Nanobody variants against a Bacillaceae SCP2 domain-containing protein

The target was an SCP2 domain-containing protein from Bacillaceae.

Target sequence: MREYLEKVVDQCETRYHLQLLFPDTPFVLHFQCGTSGHSLSISNKGCNVLPDPHPDPNLTITAGDVRRLIALLEGNERLTSLVDKKEIEVRGGYRHLLFAESVLWLTRFHMVEPVSV

Starting nanobody, numbered sequentially and not by an antibody scheme: QVQLQESGGGLVQAGGSLRLSCTTSGFTFSDAAASWFRQAPGEEREFVGAINVSGSKTYYADSVKGRFTISRDNAKNTFYLQMNSLKTEDTAVYYCAAFSLADYYDVFGLGPPYWGQGTQVTVSS

Predicted structure:
């Protein structure tokens, strides 16, 4: 899961127009599956996967199956779609949910190696 | 409907100053960032600078850094471009562009989705 989060960070760091919309105070997004947890910090000062899970994230995304989190991070599924299907649970405010969905969708990587481009 | 209108352009002597305004409506201004662009005749549109949603960070093209300043006034729903020490090469139509994360999800990857009509700045020697 950490590998997929690092790719989201790479997109956050390279997409200049997206960075203009990041908050001054870090937005902390936590992903939990079983005992495994990772926190992503997003701000206009930088984005990174935190070394340890944050104790008080702005939004927590919980899945029983890590493949649901991977589908989300790969951009194959929208956050709200997975919540509507009850494949993941979210804890946090609605505005935080919308921010997280926008970031995760806009940072979906199409890192498909060029076949013949 | 989102609307942007630039104003404050005109004719100015080299070394002079102008302040451009970009007045916006139709979106939540406090959620928006903005960019300024310019286009001289026969040239492609050039990035001038940008301001983030909070106004805490500004970005400038090297050609204008130190001379131009971007600011915002949330009470007036307006972005500003203060242009000092103007040069003849600053002659162009200046465009304001604005965007927000929540309102313009898919367009963000292609650049700002909303543009004003532009305001002419002419710098004479």
């Amino acid at each position: 899961m950490r590998e997929y989060l690092e790719k989201v960070v790479d997109q956050c760091e390279t997409r200049y127009h997206l960075q203009l919309l990041f908050p001054d105070t870090p937005f902390v997004l936590h992903f939990q599956c079983g005992t495994s947890g990772h926190s992503l910090s997003i701000s206009n000062k930088g984005c990174n996967v935190l070394p340890d899970p944050h104790p008080d994230p702005n939004l927590t995304i919980t899945a029983g199956d890590v493949r649901r989190l991977i589908a989300l991070l790969e951009g194959n599924e929208r956050l709200t779609s997975l919540v509507d299907k009850k494949e993941i649970e979210v804890r946090g405010g609605y505005r935080h949910l919308l921010f997280a969905e926008s970031v995760l969708w806009l940072t979906r990587f199409h890192m498909v190696e060029p076949v013949s481009v | 409907q989102v609307q942007l209108q630039e104003s404050g352009g005109g004719l100015v002597q080299a070394g002079g100053s102008l302040r451009l305004s970009c007045t916006t409506s139709g979106f939540t201004f406090s959620d928006a960032a903005a960019s300024w662009f310019r286009q001289a005749p026969g040239e492609e549109r050039e990035f001038v600078g940008a301001i983030n949603v909070s106004g805490s960070k500004t970005y400038y093209a090297d050609s204008v850094k130190g001379r131009f300043t971007i600011s915002r006034d949330n009470a007036k729903n307006t972005f500003y471009l203060q242009m000092n020490s103007l040069k003849t090469e600053d002659t162009a139509v200046y465009y304001c562009a604005a965007f927000s994360l929540a309102d313009y999800y898919d367009v963000f990857g292609l650049g700002p989705p909303y543009w004003g009509q532009g305001t002419q700045v002419t710098v004479s020697s």

All structures and binding effects described here were predicted by computer, and none was measured.

The first variant, Y105L with G111Q, ranked worse than the start. The binder's Tyr105 had rested against target Arg78, Ser102, Trp105 and Leu106, while Gly111 only grazed target His17. The variant had no reliable pose. Losing the broad aromatic contact was a plausible cause, but the swaps were not separated.

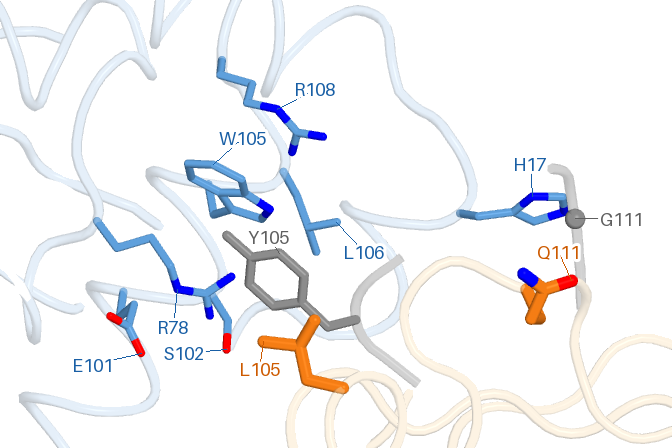
Y105L and G111Q laid onto the earlier pose near target His17, Arg78 and Trp105, with old side chains gray, new ones orange and target residues blue. Only one of the repeated predictions is pictured each time, with dashes for its possible hydrogen bonds; the text goes by what most predictions agree on, which may be fewer bonds.

Pairing S54Y with G111P brought a large predicted loss. The binder's Ser54 had hydrogen-bonded to target Asp24, and the variant could not be placed with confidence. Tyrosine may have been too bulky for that polar contact, or proline may have distorted CDR3.

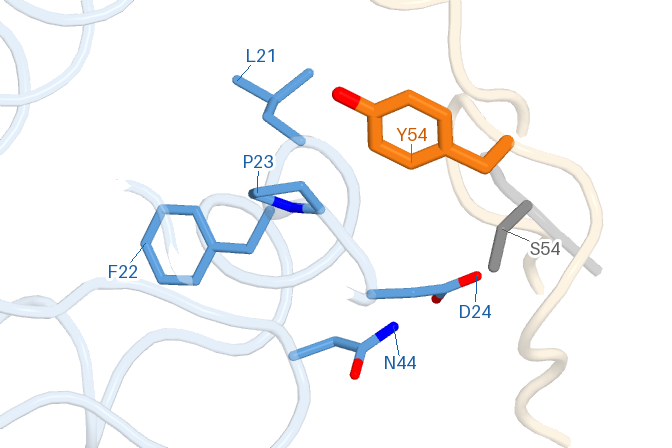
S54Y beside target Phe22, Pro23 and Asp24.

A102R came out ahead in the prediction and became the incumbent. Neither alanine nor arginine made a steady target contact in this comparison, but the binder's Tyr104 gained packing against target Leu106. The benefit may have been indirect, through the positioning of CDR3.

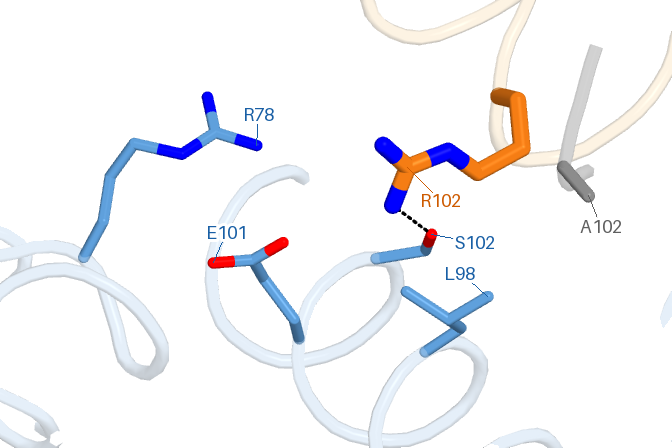
A102R near target Leu98, Glu101 and Ser102.

With F99Y and F108Y, the modelled interface improved, and both were kept. The binder's Phe99 had packed against target His17, Leu20 and Leu21. Tyr99 retained His17 and Leu21 and added a hydrogen bond to the His17 backbone, suggesting a use for its hydroxyl. Tyr108 made light contacts where phenylalanine had no steady ones. The binder's Tyr104 and Gly109 also gained hydrogen bonds to target Arg15, while its Tyr105 lost packing against Arg78. Neither swap could be credited alone.

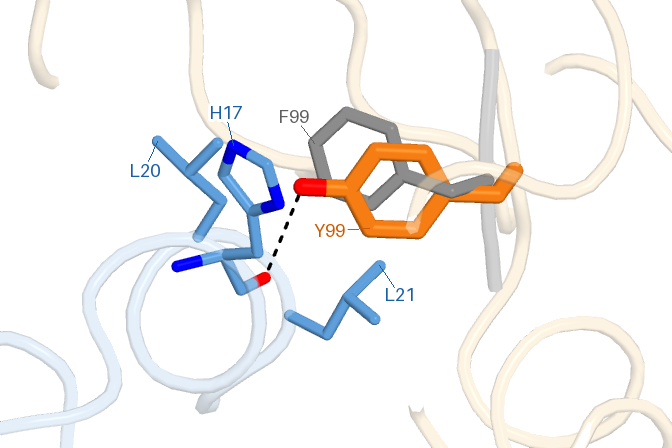
F99Y with target His17, Leu20 and Leu21.

The variant carrying N52I and L110G ranked far worse. The binder's Asn52 had lain against target Leu20, and Leu110 had brushed target Glu113. No dependable pose emerged to explain the loss.

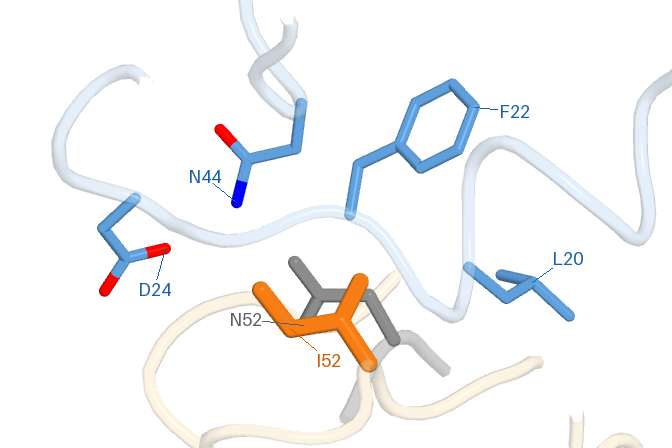
N52I near target Leu20, Phe22, Asp24 and Asn44.

N52I alone also fell far behind in the prediction, again without a trustworthy pose. Replacing the asparagine beside target Leu20 was therefore enough to harm this incumbent, though the contacts did not reveal why.

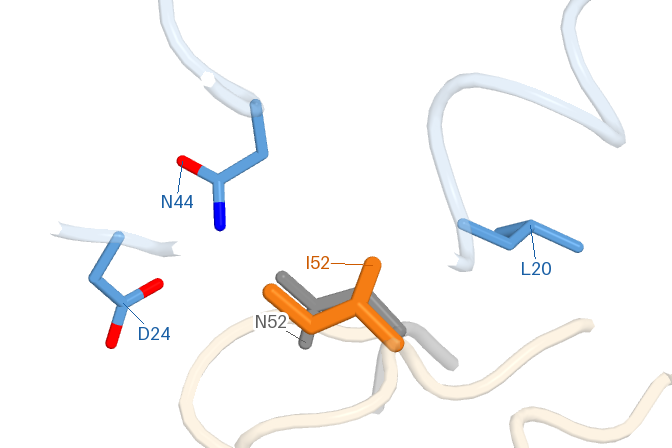
N52I beside target Leu20, Asp24 and Asn44.

S100T and V107S together increased predicted affinity and were carried forward. Binder position 100 still only skimmed target Leu21, and position 107 still had no steady partner. Elsewhere, the binder's framework Phe37 gained packing against target Val117, and its Tyr104 gained a hydrogen bond to target Glu113. One or both swaps may have adjusted how the loop sat.

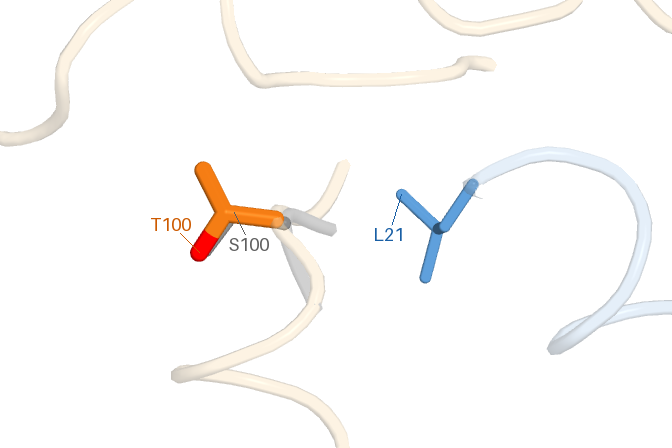
S100T next to target Leu21.

Under A50W and T100I, the modelled interface deteriorated sharply. The binder's Ala50 in CDR2 had sat against target Leu20, and Thr100 had lightly touched Leu21. Tryptophan probably crowded a space suited to a methyl group, but the pose was uncertain and T100I could have contributed.

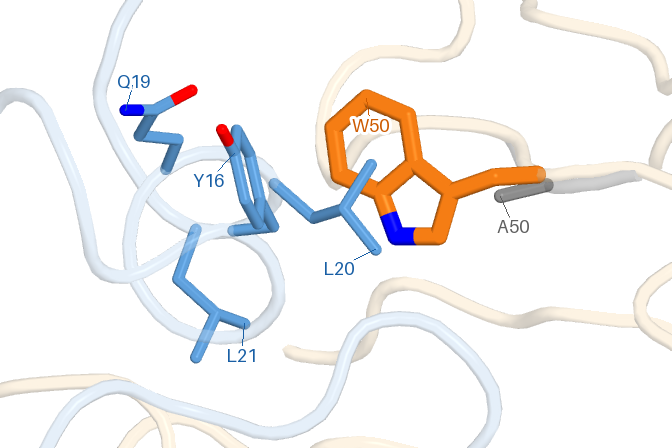
A50W laid onto the earlier pose, near target Tyr16, Gln19, Leu20 and Leu21.

T100L with Y104L ranked worse. Binder position 100 kept its marginal contact, whereas position 104 changed considerably. Tyr104 had hydrogen-bonded to target Arg15 and Glu113 and packed against His17, Leu18, Leu21 and Leu106. Leucine kept only the His17 and Leu21 packing, and the binder's Tyr99 lost its bonds to His17. The smaller, nonpolar side chain apparently could not serve this partly greasy, partly charged site.

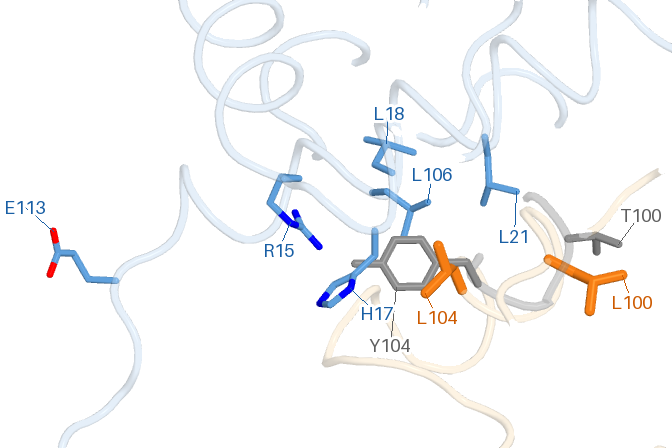
Y104L and T100L among target Arg15, His17, Leu21 and Glu113.

V53P decreased predicted affinity. The binder's Val53 had made a backbone-to-backbone hydrogen bond with target Leu20 and packed against Leu21, and proline scarcely reached either. Its constrained ring and missing amide hydrogen likely prevented that backbone pairing. The binder's Ala33 picked up target Leu21, but Phe37 lost Val117.

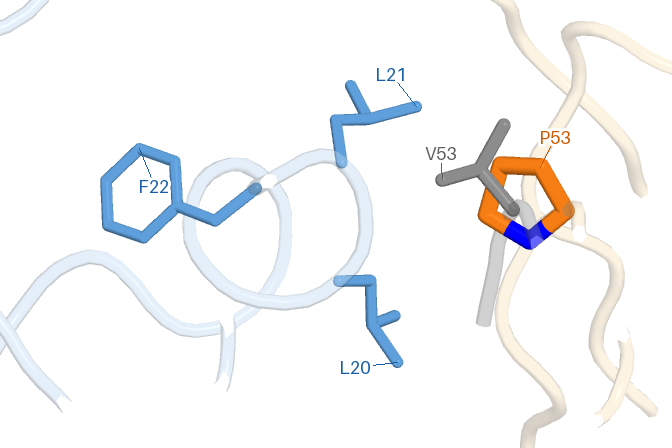
V53P beside target Leu20, Leu21 and Phe22.

N52I and L110G, tried on the current incumbent, left the ranking about unchanged and were not kept. The binder's Ile52 packed against target Asn44 as well as Leu20, while Ser56 lost its hydrogen bond to Asn44, possibly an even trade. Position 110 had no steady contact either way. The same pair had fared far worse before S100T and V107S, so its effect seemed to depend on the surrounding sequence.

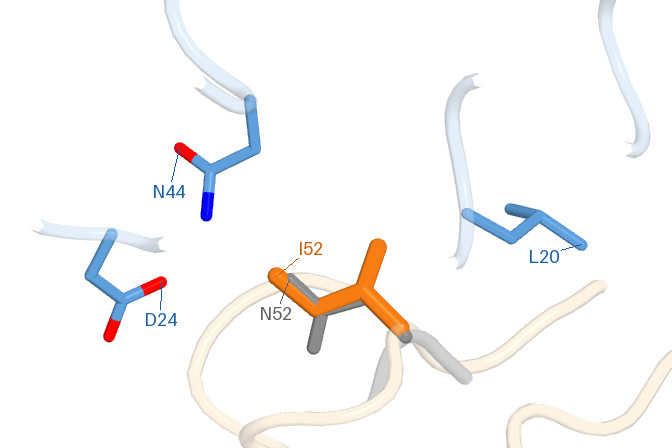
N52I with target Leu20, Asp24 and Asn44.

K57G with P112I came out roughly level, and the incumbent stayed. Glycine gave up the hydrogen bond and packing between the binder's Lys57 and target Asn44, while Ile112 lay against target His17 as proline had. The binder's Phe37 also lost target Val117. Those lost contacts appeared dispensable in this combination.

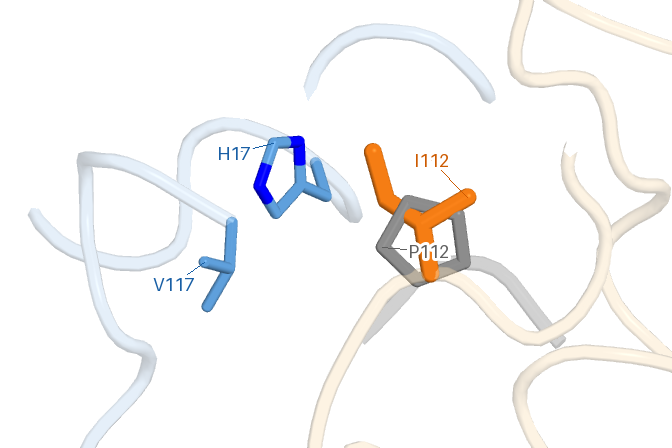
P112I near target His17 and Val117.

Combining R102S and Y105P caused a steep predicted loss. In the incumbent, the binder's Arg102 by now formed a salt bridge with target Glu101, hydrogen-bonded to Ser102 and packed against Leu98. The binder's Tyr105 covered target Glu101, Ser102 and Trp105. Serine held no steady contact, and proline only grazed target Leu106. The pose shifted, and the binder's Tyr104 and Phe37 lost contacts too, suggesting that the original pair helped anchor CDR3.

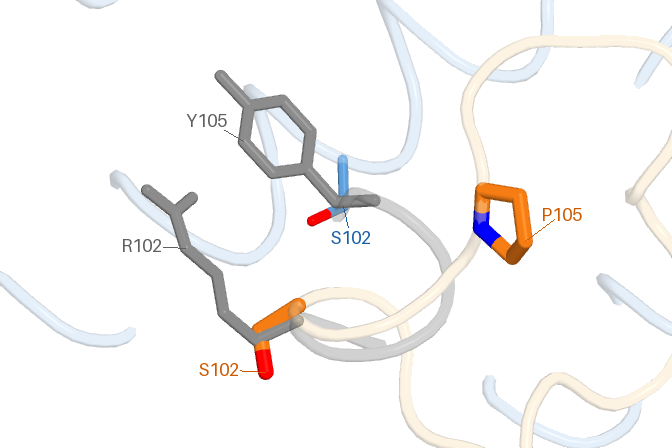
Y105P and R102S near target Ser102, with the old binder laid onto the new pose.

The G109F and P112T variant ranked far worse. The binder's Gly109 had lightly touched target Arg15 and Leu106, and Pro112 had rested on His17. Their replacements met target Val112 and Val115 instead, and the binder's Tyr99 lost a hydrogen bond to His17. Removing both a glycine and a proline may have reshaped the loop at a cost the new packing could not repay.

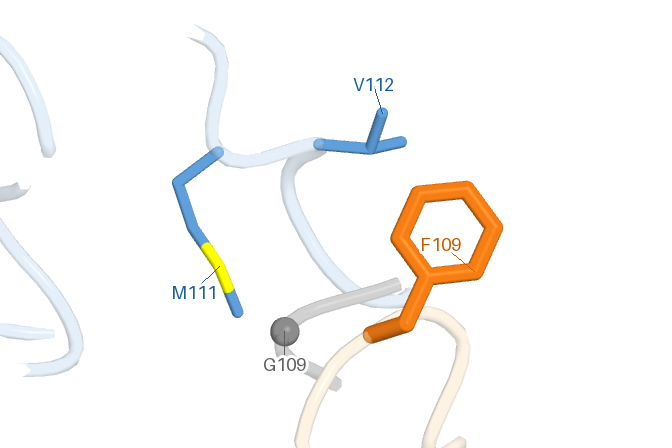
G109F near target Met111 and Val112, with the old binder laid onto the new pose.

D31S with Y104F came out behind in the prediction. In CDR1, Ser31 lost the salt bridge that Asp31 had made with target Arg95. The binder's Phe104 preserved the ring's packing but could not hydrogen-bond to target Arg15 or Glu113. Either loss of polar contact could have explained the result.

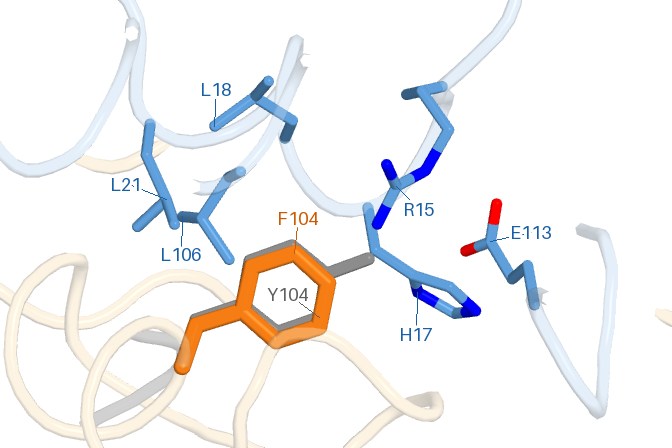
Y104F among target Arg15, His17, Leu106 and Glu113.

With N52I, D106Y and L110H, predicted affinity increased, and all three were kept. The binder's Ile52 again added packing against target Asn44 as Ser56 lost its bond there. Tyr106, like the aspartate before it, had no steady contact, His110 brushed target Met111, and the binder's Tyr108 gained a hydrogen bond to target Arg78. Since N52I had been neutral alongside L110G, the CDR3 swaps may have supplied the gain, but neither was isolated.

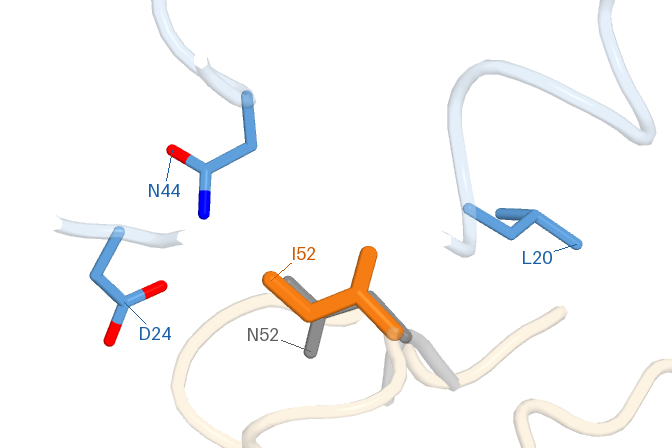
N52I alongside target Leu20, Asp24 and Asn44.

That variant was the best overall, ranking far better than the start with a confidently predicted interface. It carried N52I, F99Y, S100T, A102R, D106Y, V107S, F108Y and L110H.

Final sequence: QVQLQESGGGLVQAGGSLRLSCTTSGFTFSDAAASWFRQAPGEEREFVGAIIVSGSKTYYADSVKGRFTISRDNAKNTFYLQMNSLKTEDTAVYYCAAYTLRDYYYSYGHGPPYWGQGTQVTVSS

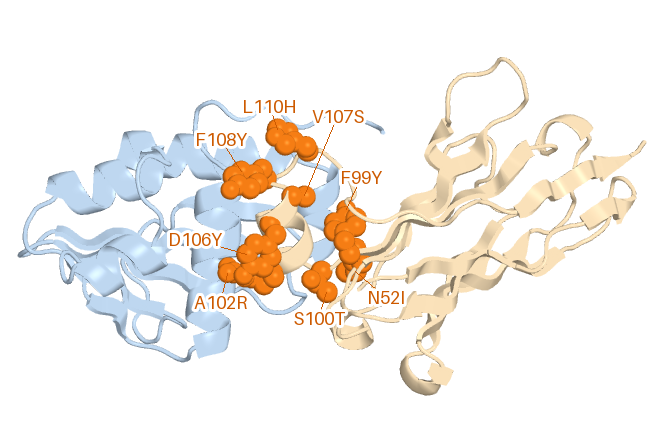
The final complex, with the target pale blue, the binder pale orange and side chains that differ from the start as orange spheres.

The predictions favored a binder that covered target Leu20 and Leu21 with nonpolar surface and made hydrogen bonds around them. On the binder, that meant small Ala33 and Ala50, packing from Tyr59 and Leu101, the backbone bond of Val53, and short hydroxyl side chains at 54 and 56 facing target Asp24. In CDR3, they favored tyrosines that could both pack and bond: Tyr99 at target His17, Tyr104 reaching Arg15 and Glu113, and Tyr105 and Tyr108 at target Arg78 and Trp105. The binder's Arg102 supplied a positive charge for target Glu101.

The predictions disfavored proline at binder position 53, and accepted isoleucine at 52 only after CDR3 had changed further. On the weaker evidence of paired swaps, they also argued against bulk at 50, 54 or 109, removing the hydroxyl at 104 or the ring at 105, and replacing the glycine at 111.